The binder covers a largely helical face of the iron-dependent repressor from Thermoplasmatales, together with adjoining loop and strand residues. On this surface, exposed leucine, valine, isoleucine and proline side chains lie among charged ones.

Target sequence: MEITKKERDCIVKIKELSGSFPPRLSDLAVGLNIKPPTAIELLERLERKGLIKKEHGMIILTDNGNNEYSKIMLAHRTYETLLSMSGVSAEDACLQAEKIDYLMEPESMRHVLKSLGSPEKCPHGKPIPKE

The starting design is an antibody Fv: VH: EVQLVQSGAEVKKPGESLKISCKGSGYTFTSNGIGWVRQMPGKGLEWMGGINPKLGKTYYSEKFKVQVTISADKSISTAYLQWSSLKASDTAMYYCARTANGGAPTLDYWGQGTLVTVSS VL: DIVMTQTPLSLSVTPGQPASISCRSSQSLDNKWDPNALHWYLQKPGQSPQLLIYEISNRFSGVPDRFSGSGSGTDFTLKISRVEAEDVGVYYCMQSLDYPYTFGQGTKVEIK

Structure prediction before any mutation:
């Protein structure tokens, strides 16, 4: 699925904000540092792509949305690990990974992960998805 | 019980700095946002902006964005509103209020208010 | 900015009689992703504002059932079925659709 950087950021933020409750529009707008009408435009695009749905006034990732999230996190945490092992600080590695993670093919990232020794966690201690 | 307790009334001169506080109790401070509302003498309510303490992110009404700074210290469950240089036109009652559970923008519990008087 | 216009600005009511306050927004508050972005507050004399009705029609905890809210689009109404002395104060509507969140001018309710 081809997604934009803004759409990638939105998917990741929805997942991040989903603790006991899924986020509402206002939570998402604050989390993305954008105005609510801008957030609505992103949500409409993601809904048309089948990646989110509205349930009881809350924003929920669909099965396809969760798959996209997992692909993004695999790429992000693999590339972050590569950069960290190459001497880049964890903070800078995260910032660089955010720029490209949504563009990377999962299959290629699994090969990279294997070449790194199949680490279980990224530099921030987060699990690296392996599916 | 949810409570928001604000710092006491302030009398200041133009050009002075000021930081007022809003301490939350009776709930997990980071589960909800804090908003700030101004009420000028004899006037209605104006939303100034707020903070999400969990994310550390602030958001402002454009009118107030360069006039005040909103912050929080989640280790002591306290939000702040501050001015670097007060003006006489800043004389008002200032309320903090909690955004409703789940991040809804309703202001469900309010502090008692802090009266700020700025006069030469 | 979304302008919220309340009518009337002042209301004098005989105890036990109904009261109705209108709130109109300068643009529709309808939207799929955050419907019901309209709330009502009461500020009693000398007190902080208190939440009365959230999301158009839901009474906040402890609010008597004589208070009700309704509306959609640009037109919203707060009704008090039988006004009591403790209902005296200034009523505000607030929209939460877009920054800045904005209040109506307030409606002062008094007892005759």

Binder residues carry H: for the heavy chain or L: for the light chain, target residues have no prefix, and numbering is sequential along each chain. All structures and outcomes here come from computation, with nothing measured in the laboratory.

At the start, the heavy chain rests on Leu17, Ser26 and Val30, CDR-L3 covers Pro36 and Pro37, and CDR-L1 reaches from Leu25 across the Ile40 helix to the strands. Each step is compared with the reference, the best design so far.

## Step 1: CDR-H2 and CDR-L3

What does H:N52W/L:D98Q do to the starting design?

Result: Predicted binding is greatly reduced. In the reference, H:Asn52 only grazes Val30, and L:Asp98 lies against Pro37. The variant cannot be placed reliably on the target. Tryptophan may crowd the Val30 helix, but the effects of the two mutations cannot be separated.

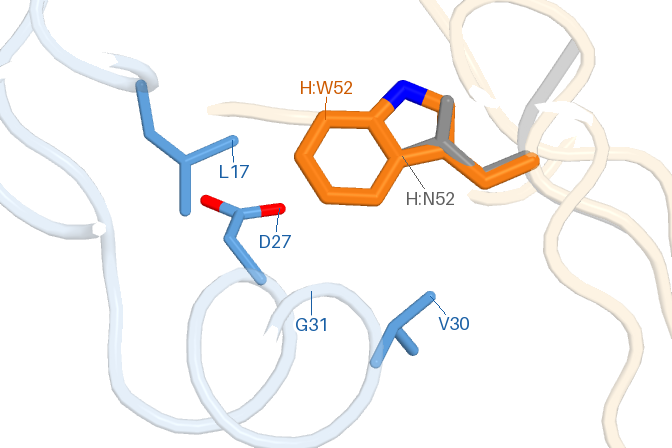
H:N52W is laid onto the reference pose near Leu17, Asp27 and Val30, with the old side chain gray, the new one orange and target residues blue. These views use one predicted model apiece and draw its polar contacts as dashes; the text follows the consensus of the predictions, so the two can differ.

## Step 2: H:Lys57

How does the design respond to H:K57G in CDR-H2?

Result: It is far less likely to bind, by the model. H:Lys57 just brushes Val30 and Gly31, yet no dependable pose remains without it. Such light contacts do not explain the loss; glycine may make the loop too flexible.

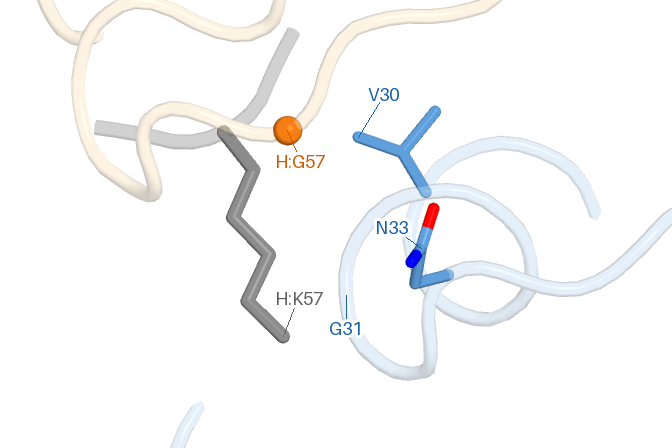
H:K57G is shown beside Val30, Gly31 and Asn33.

## Step 3: H:Leu55

What follows from H:L55T in the same loop?

Result: There is a large predicted loss. H:Leu55 makes a hydrophobic contact with helical Leu17, and the variant's placement is uncertain. Threonine, shorter and more polar, probably cannot cover Leu17 as well.

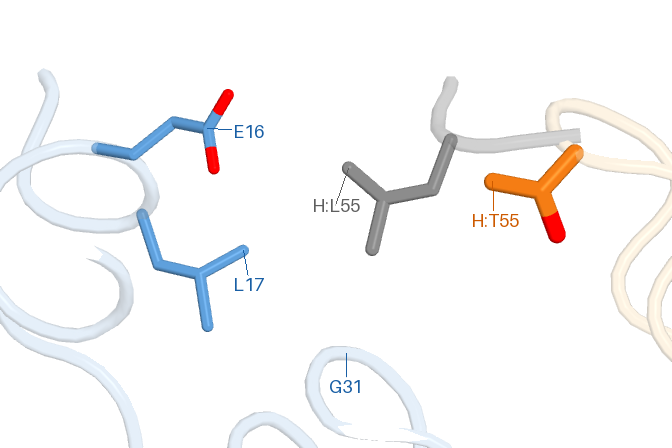
H:L55T appears with Glu16, Leu17 and Gly31.

## Step 4: L:Leu97 and L:Tyr99

What happens when L:L97Y/L:Y99W enlarges two side chains in CDR-L3?

Result: The variant is predicted to bind more tightly and becomes the reference. L:Leu97 hardly reaches Pro36, whereas L:Tyr97 sits against Pro37. L:Tyr99 rests on Pro36, while L:Trp99 also spreads over Ala29, Val30, Ile34 and Lys35, with a backbone hydrogen bond to Lys35. The broad indole seems to suit this turn between helices, although either mutation may contribute to the gain.

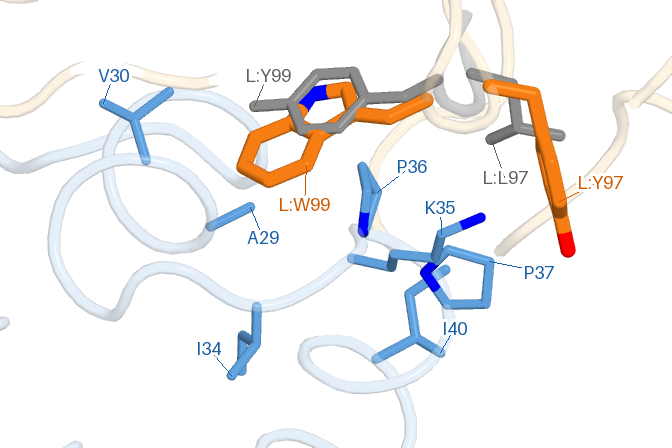
L:L97Y/L:Y99W is shown with Ala29, Val30, Ile34, Lys35, Pro36 and Pro37.

## Step 5: CDR-H2, CDR-H3 and CDR-L1

How does H:N52K/H:N101P/L:D34R compare with the new reference?

Result: Predicted binding is improved, and all three mutations are carried forward. Where H:Asn52 skims Val30, H:Lys52 lies along Ser26, Asp27 and Val30 and forms a salt bridge with Asp27. H:Pro101, like the asparagine before it, scarcely meets Arg24. L:Arg34 keeps the aspartate's contact with Leu25, adds Pro36 and hydrogen-bonds to Ser26. Meanwhile H:Pro105 leaves Ser26, and L:Tyr97 leaves Pro37 and now rests on Ile40. The salt bridge is a plausible contributor, but no mutation is tested alone.

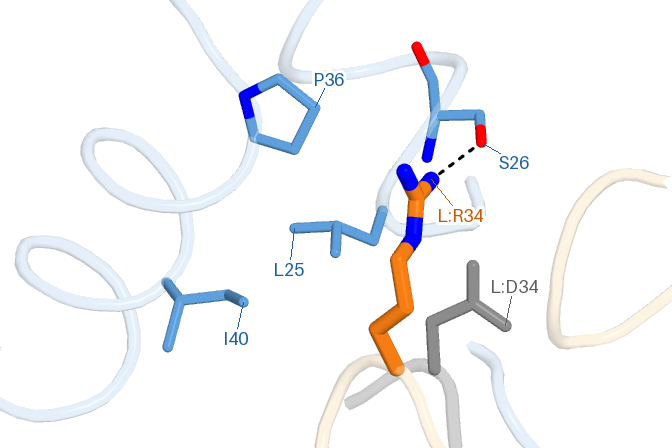
L:D34R is drawn among Leu25, Ser26, Pro36 and Ile40.

## Step 6: L:Trp99

What is the effect of a flexible hydrophobic side chain in CDR-L3, through L:W99M?

Result: The design is predicted to bind much more weakly, and no convincing complex emerges. Methionine lacks the rigid, flat surface that L:Trp99 lays over Ala29, Val30 and the stretch from Ile34 to Pro36, so hydrophobicity alone appears insufficient.

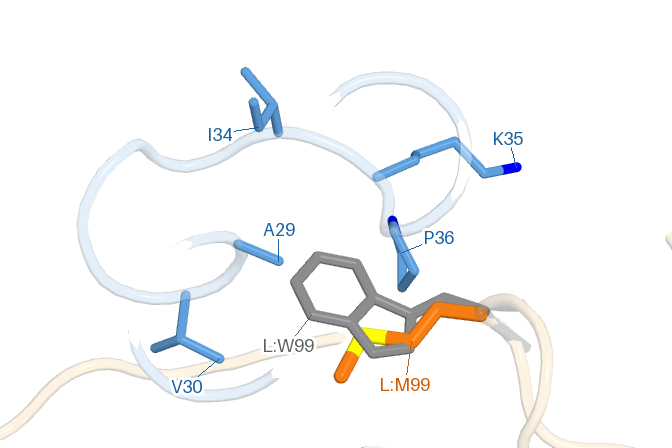
L:W99M is overlaid on the reference pose by Ala29, Val30, Ile34 and Pro36.

## Step 7: CDR-L1 and CDR-L3

How does L:N31Y/L:Y97L/L:D98G fare?

Result: It brings a large predicted loss. In the reference, L:Asn31 and L:Tyr97 both contact Ile40, and L:Asp98 contacts Pro37. The variant has no trustworthy pose. Added bulk, a missing ring or a looser backbone could each disturb the fit to this helix.

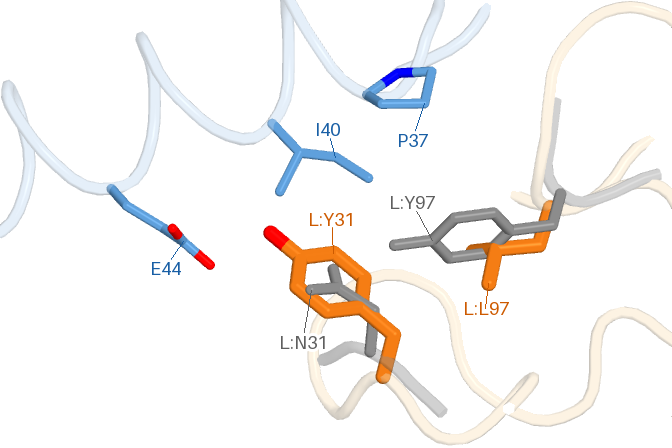
L:N31Y/L:Y97L is placed on the reference pose with Pro37, Ile40 and Glu44.

## Step 8: L:Tyr97

What does L:Y97G in CDR-L3 do on its own?

Result: By the model, binding becomes far less likely. Glycine removes the ring that rests on Ile40, and the complex is no longer well defined. Lost packing and greater loop flexibility are both possible causes.

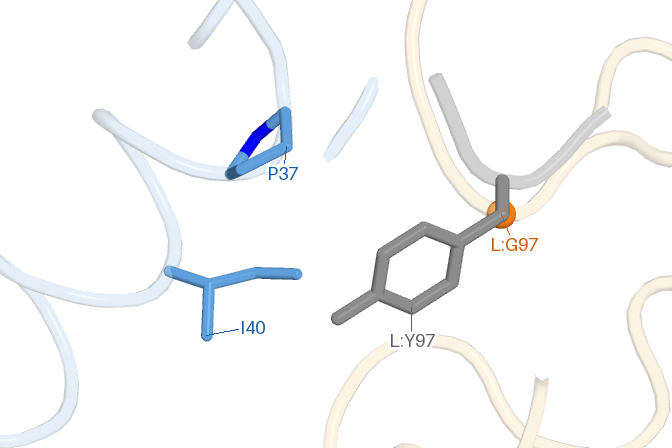
L:Y97G is laid onto the reference pose next to Pro37 and Ile40.

## Step 9: H:Lys52 and H:Gly103

What comes of H:K52R/H:G103Y, in CDR-H2 and CDR-H3?

Result: Predicted binding is reduced. H:Arg52 keeps the Asp27 salt bridge and the Val30 contact but lacks the lysine's packing against Ser26. H:Tyr103 reaches Gly57, whereas H:Gly103 only grazes Arg24. Elsewhere, L:Trp99 loses Ile34. The larger side chains may shift the binder enough to outweigh the new contact, though which is responsible is unclear.

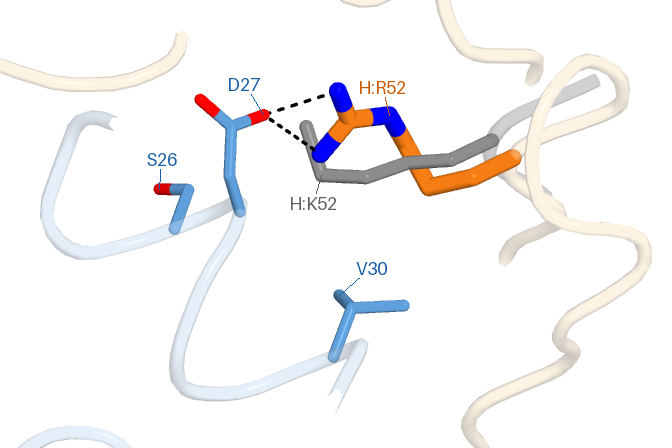
H:K52R is shown with Ser26, Asp27 and Val30.

## Step 10: Tyrosine at L:99

What if L:W99Y restores the starting residue in CDR-L3?

Result: The predicted loss is large, and the pose becomes unreliable. Tyrosine contacts just Pro36 in the starting design, so it probably cannot match the tryptophan's reach toward Ala29, Val30 and Ile34. This single reversal supports a major role for L:Trp99 in the current reference.

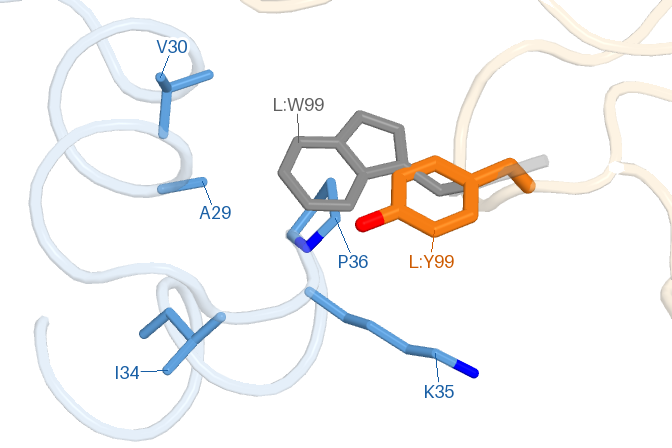
L:W99Y appears beside Ala29, Val30, Ile34, Lys35 and Pro36.

## Step 11: L:Pro35 and L:Trp99

How does the design take L:P35Y/L:W99F?

Result: It is predicted to bind far more weakly and has no clear placement. Phenylalanine offers a smaller ring than tryptophan to the surface around Ile34. L:Pro35 hardly touches Lys54 but may help shape CDR-L1, so either mutation could be costly.

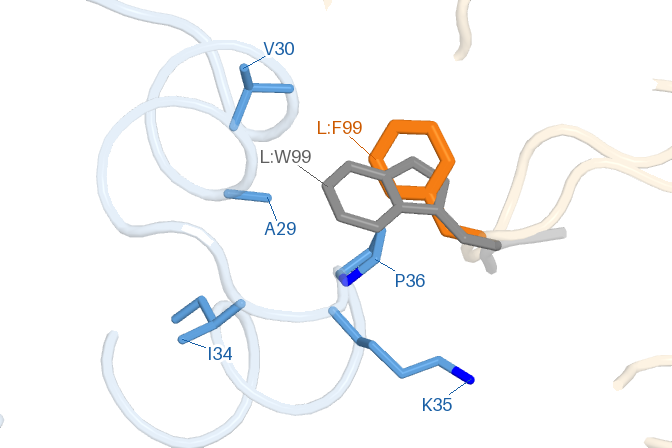
L:W99F is superimposed on the reference pose near Ala29, Val30, Ile34 and Pro36.

## Step 12: CDR-H2, CDR-L1 and CDR-L3

What is the outcome of H:Y59I/L:R34K/L:Y97G?

Result: Predicted binding is sharply reduced. The mutations replace H:Tyr59 on Val30, L:Arg34 on Leu25, Ser26 and Pro36, and L:Tyr97 on Ile40, and no new contacts can be assigned with confidence. L:Y97G alone gives a large loss in step 8, so little can be concluded about the other two.

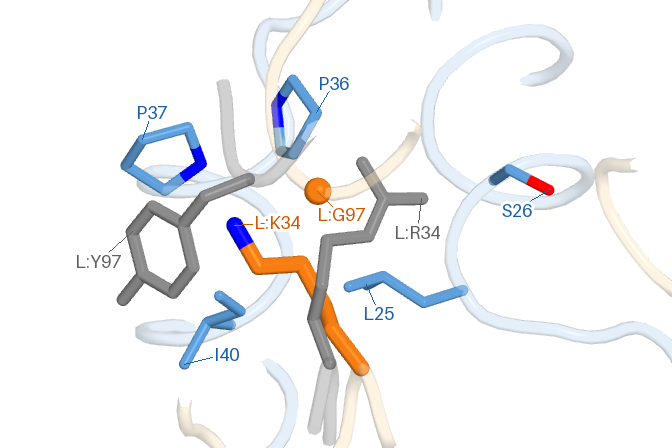
L:R34K/L:Y97G is drawn with Leu25, Ser26, Pro36, Pro37 and Ile40.

## Step 13: L:Lys32

What happens when L:K32Y trades a charge for a ring in CDR-L1?

Result: The model makes this variant much less likely to bind, with no settled pose. L:Lys32 forms a salt bridge with Glu47 and a backbone hydrogen bond with Lys54. Tyrosine cannot pair with the glutamate's negative charge in the same way, which probably explains the loss.

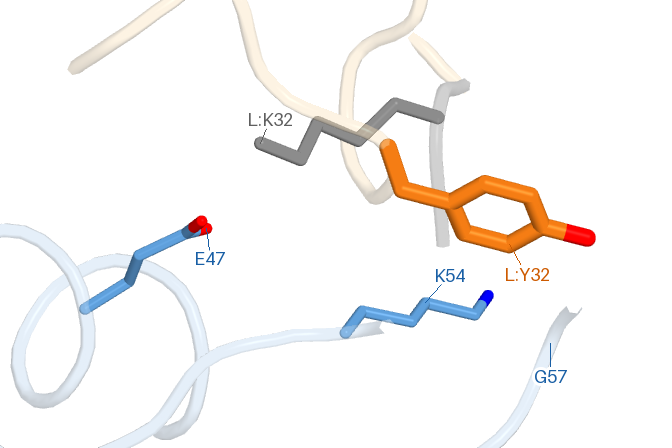
L:K32Y is shown near Glu47, Lys54 and Gly57.

## Step 14: L:Trp33

How does L:W33N, at the neighbouring position, affect the design?

Result: A large predicted loss follows, and the binder cannot be positioned reliably. L:Trp33 nestles between Ile40, Leu43 and Glu47 on the helix and Ile52, Lys54 and Ile59 on the strands. Small, polar asparagine would likely leave this mostly hydrophobic site unfilled.

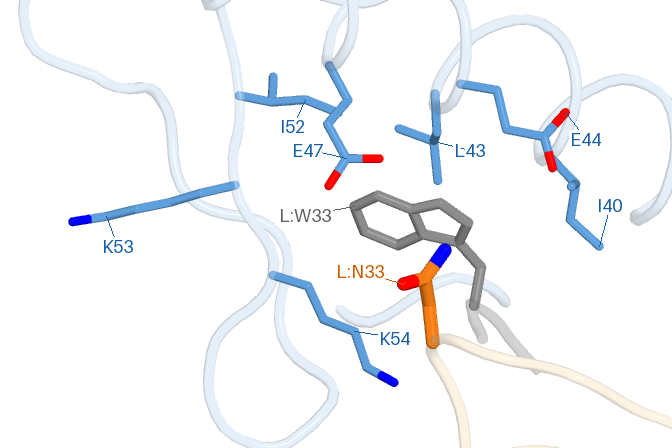
L:W33N is laid onto the reference pose among Ile40, Leu43, Glu47, Ile52 and Lys54.

## Step 15: L:Lys32 and L:Tyr97

What does the combination L:K32Y/L:Y97G give?

Result: Predicted binding is again greatly reduced, with no credible pose. The variant gives up both the lysine paired with Glu47 and the ring against Ile40. Each mutation is costly alone, and neither appears to compensate for the other.

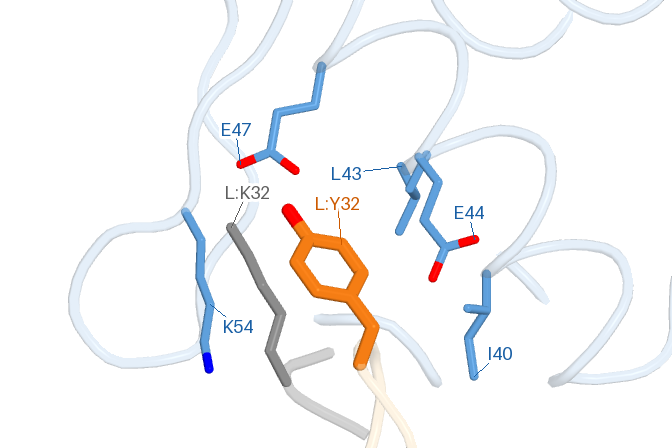
L:K32Y is overlaid on the reference pose with Leu43, Glu44, Glu47 and Lys54.

## Step 16: L:Arg34

What does a shorter, neutral side chain do in CDR-L1, through L:R34N?

Result: The variant is more likely to bind, by the model, and becomes the reference. L:Asn34 stays on Leu25 but gives up the arginine's Pro36 contact and Ser26 hydrogen bond, while L:Trp33 picks up Lys53. These contacts do not readily explain the gain. Arginine's bulk or charge may be a burden beside Leu25.

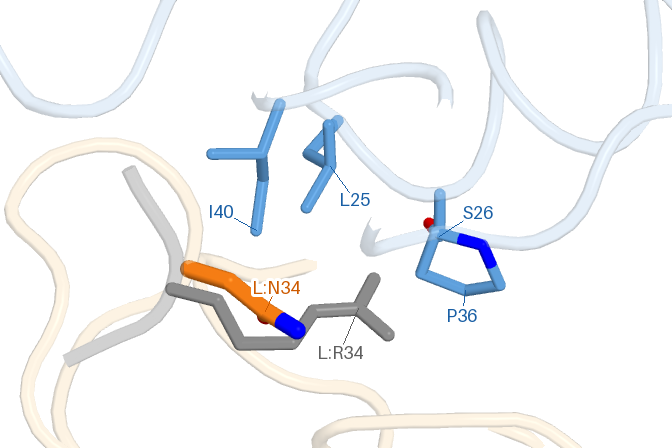
L:R34N appears with Leu25, Ser26, Pro36 and Ile40.

## Step 17: L:Asn34

What if L:N34I makes that position nonpolar?

Result: There is a predicted gain, and the mutation is kept. L:Ile34 retains the asparagine's contact with Leu25 and also reaches Ile40, while L:Trp33 exchanges Lys53 for Leu25. Isoleucine seems to join these residues into a continuous hydrophobic cluster.

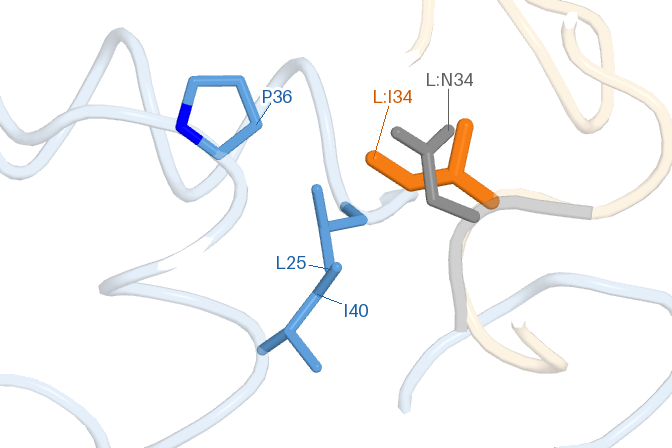
L:N34I is shown against Leu25, Pro36 and Ile40.

## What the target wants

The best design overall comes from step 17. It carries H:N52K/H:N101P/L:D34I/L:L97Y/L:Y99W, has a confidently modelled interface, and is predicted to bind much more tightly than the start.

Final sequence: VH: EVQLVQSGAEVKKPGESLKISCKGSGYTFTSNGIGWVRQMPGKGLEWMGGIKPKLGKTYYSEKFKVQVTISADKSISTAYLQWSSLKASDTAMYYCARTAPGGAPTLDYWGQGTLVTVSS VL: DIVMTQTPLSLSVTPGQPASISCRSSQSLDNKWIPNALHWYLQKPGQSPQLLIYEISNRFSGVPDRFSGSGSGTDFTLKISRVEAEDVGVYYCMQSYDWPYTFGQGTKVEIK

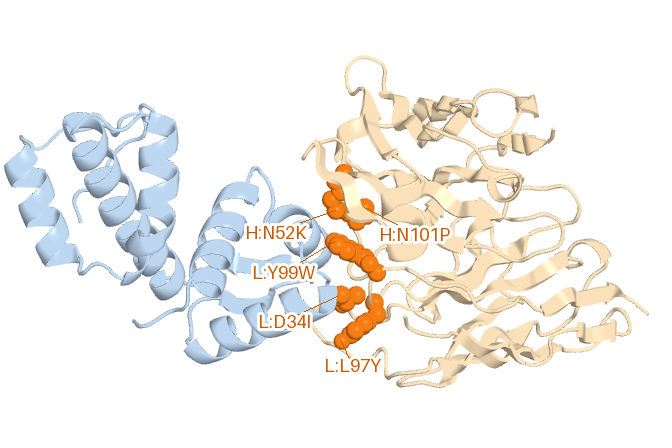
The final complex is shown with the target pale blue, the binder pale orange and the side chains that differ from the start as orange spheres.

The predictions favor two tryptophan anchors on the light chain: L:Trp33 between the Leu43 helix and the strands, and L:Trp99 across Ala29, Val30 and Ile34 to Pro36. Between them, they favor hydrophobic cover for Leu25 and Ile40. L:Tyr97 supplies a ring against Ile40, and at L:34 isoleucine ranks above asparagine, which ranks above arginine despite arginine's hydrogen bond.

Around this core, the predictions favor lysines facing acidic residues, with L:Lys32 at Glu47 and, less certainly, H:Lys52 at Asp27. They also favor keeping H:Leu55 on Leu17 and H:Lys57 on Val30. The final interface further includes H:Tyr59 on Val30, L:Asn31 on Ile40, L:Asp98 on Pro37 and a backbone hydrogen bond between H:Pro101 and Arg24, though none of these positions is tested alone.

The changes to avoid, by the model, are shrinking either tryptophan, replacing L:Lys32 with a neutral ring, putting a small polar residue at H:55, and introducing glycine at H:57 or L:97.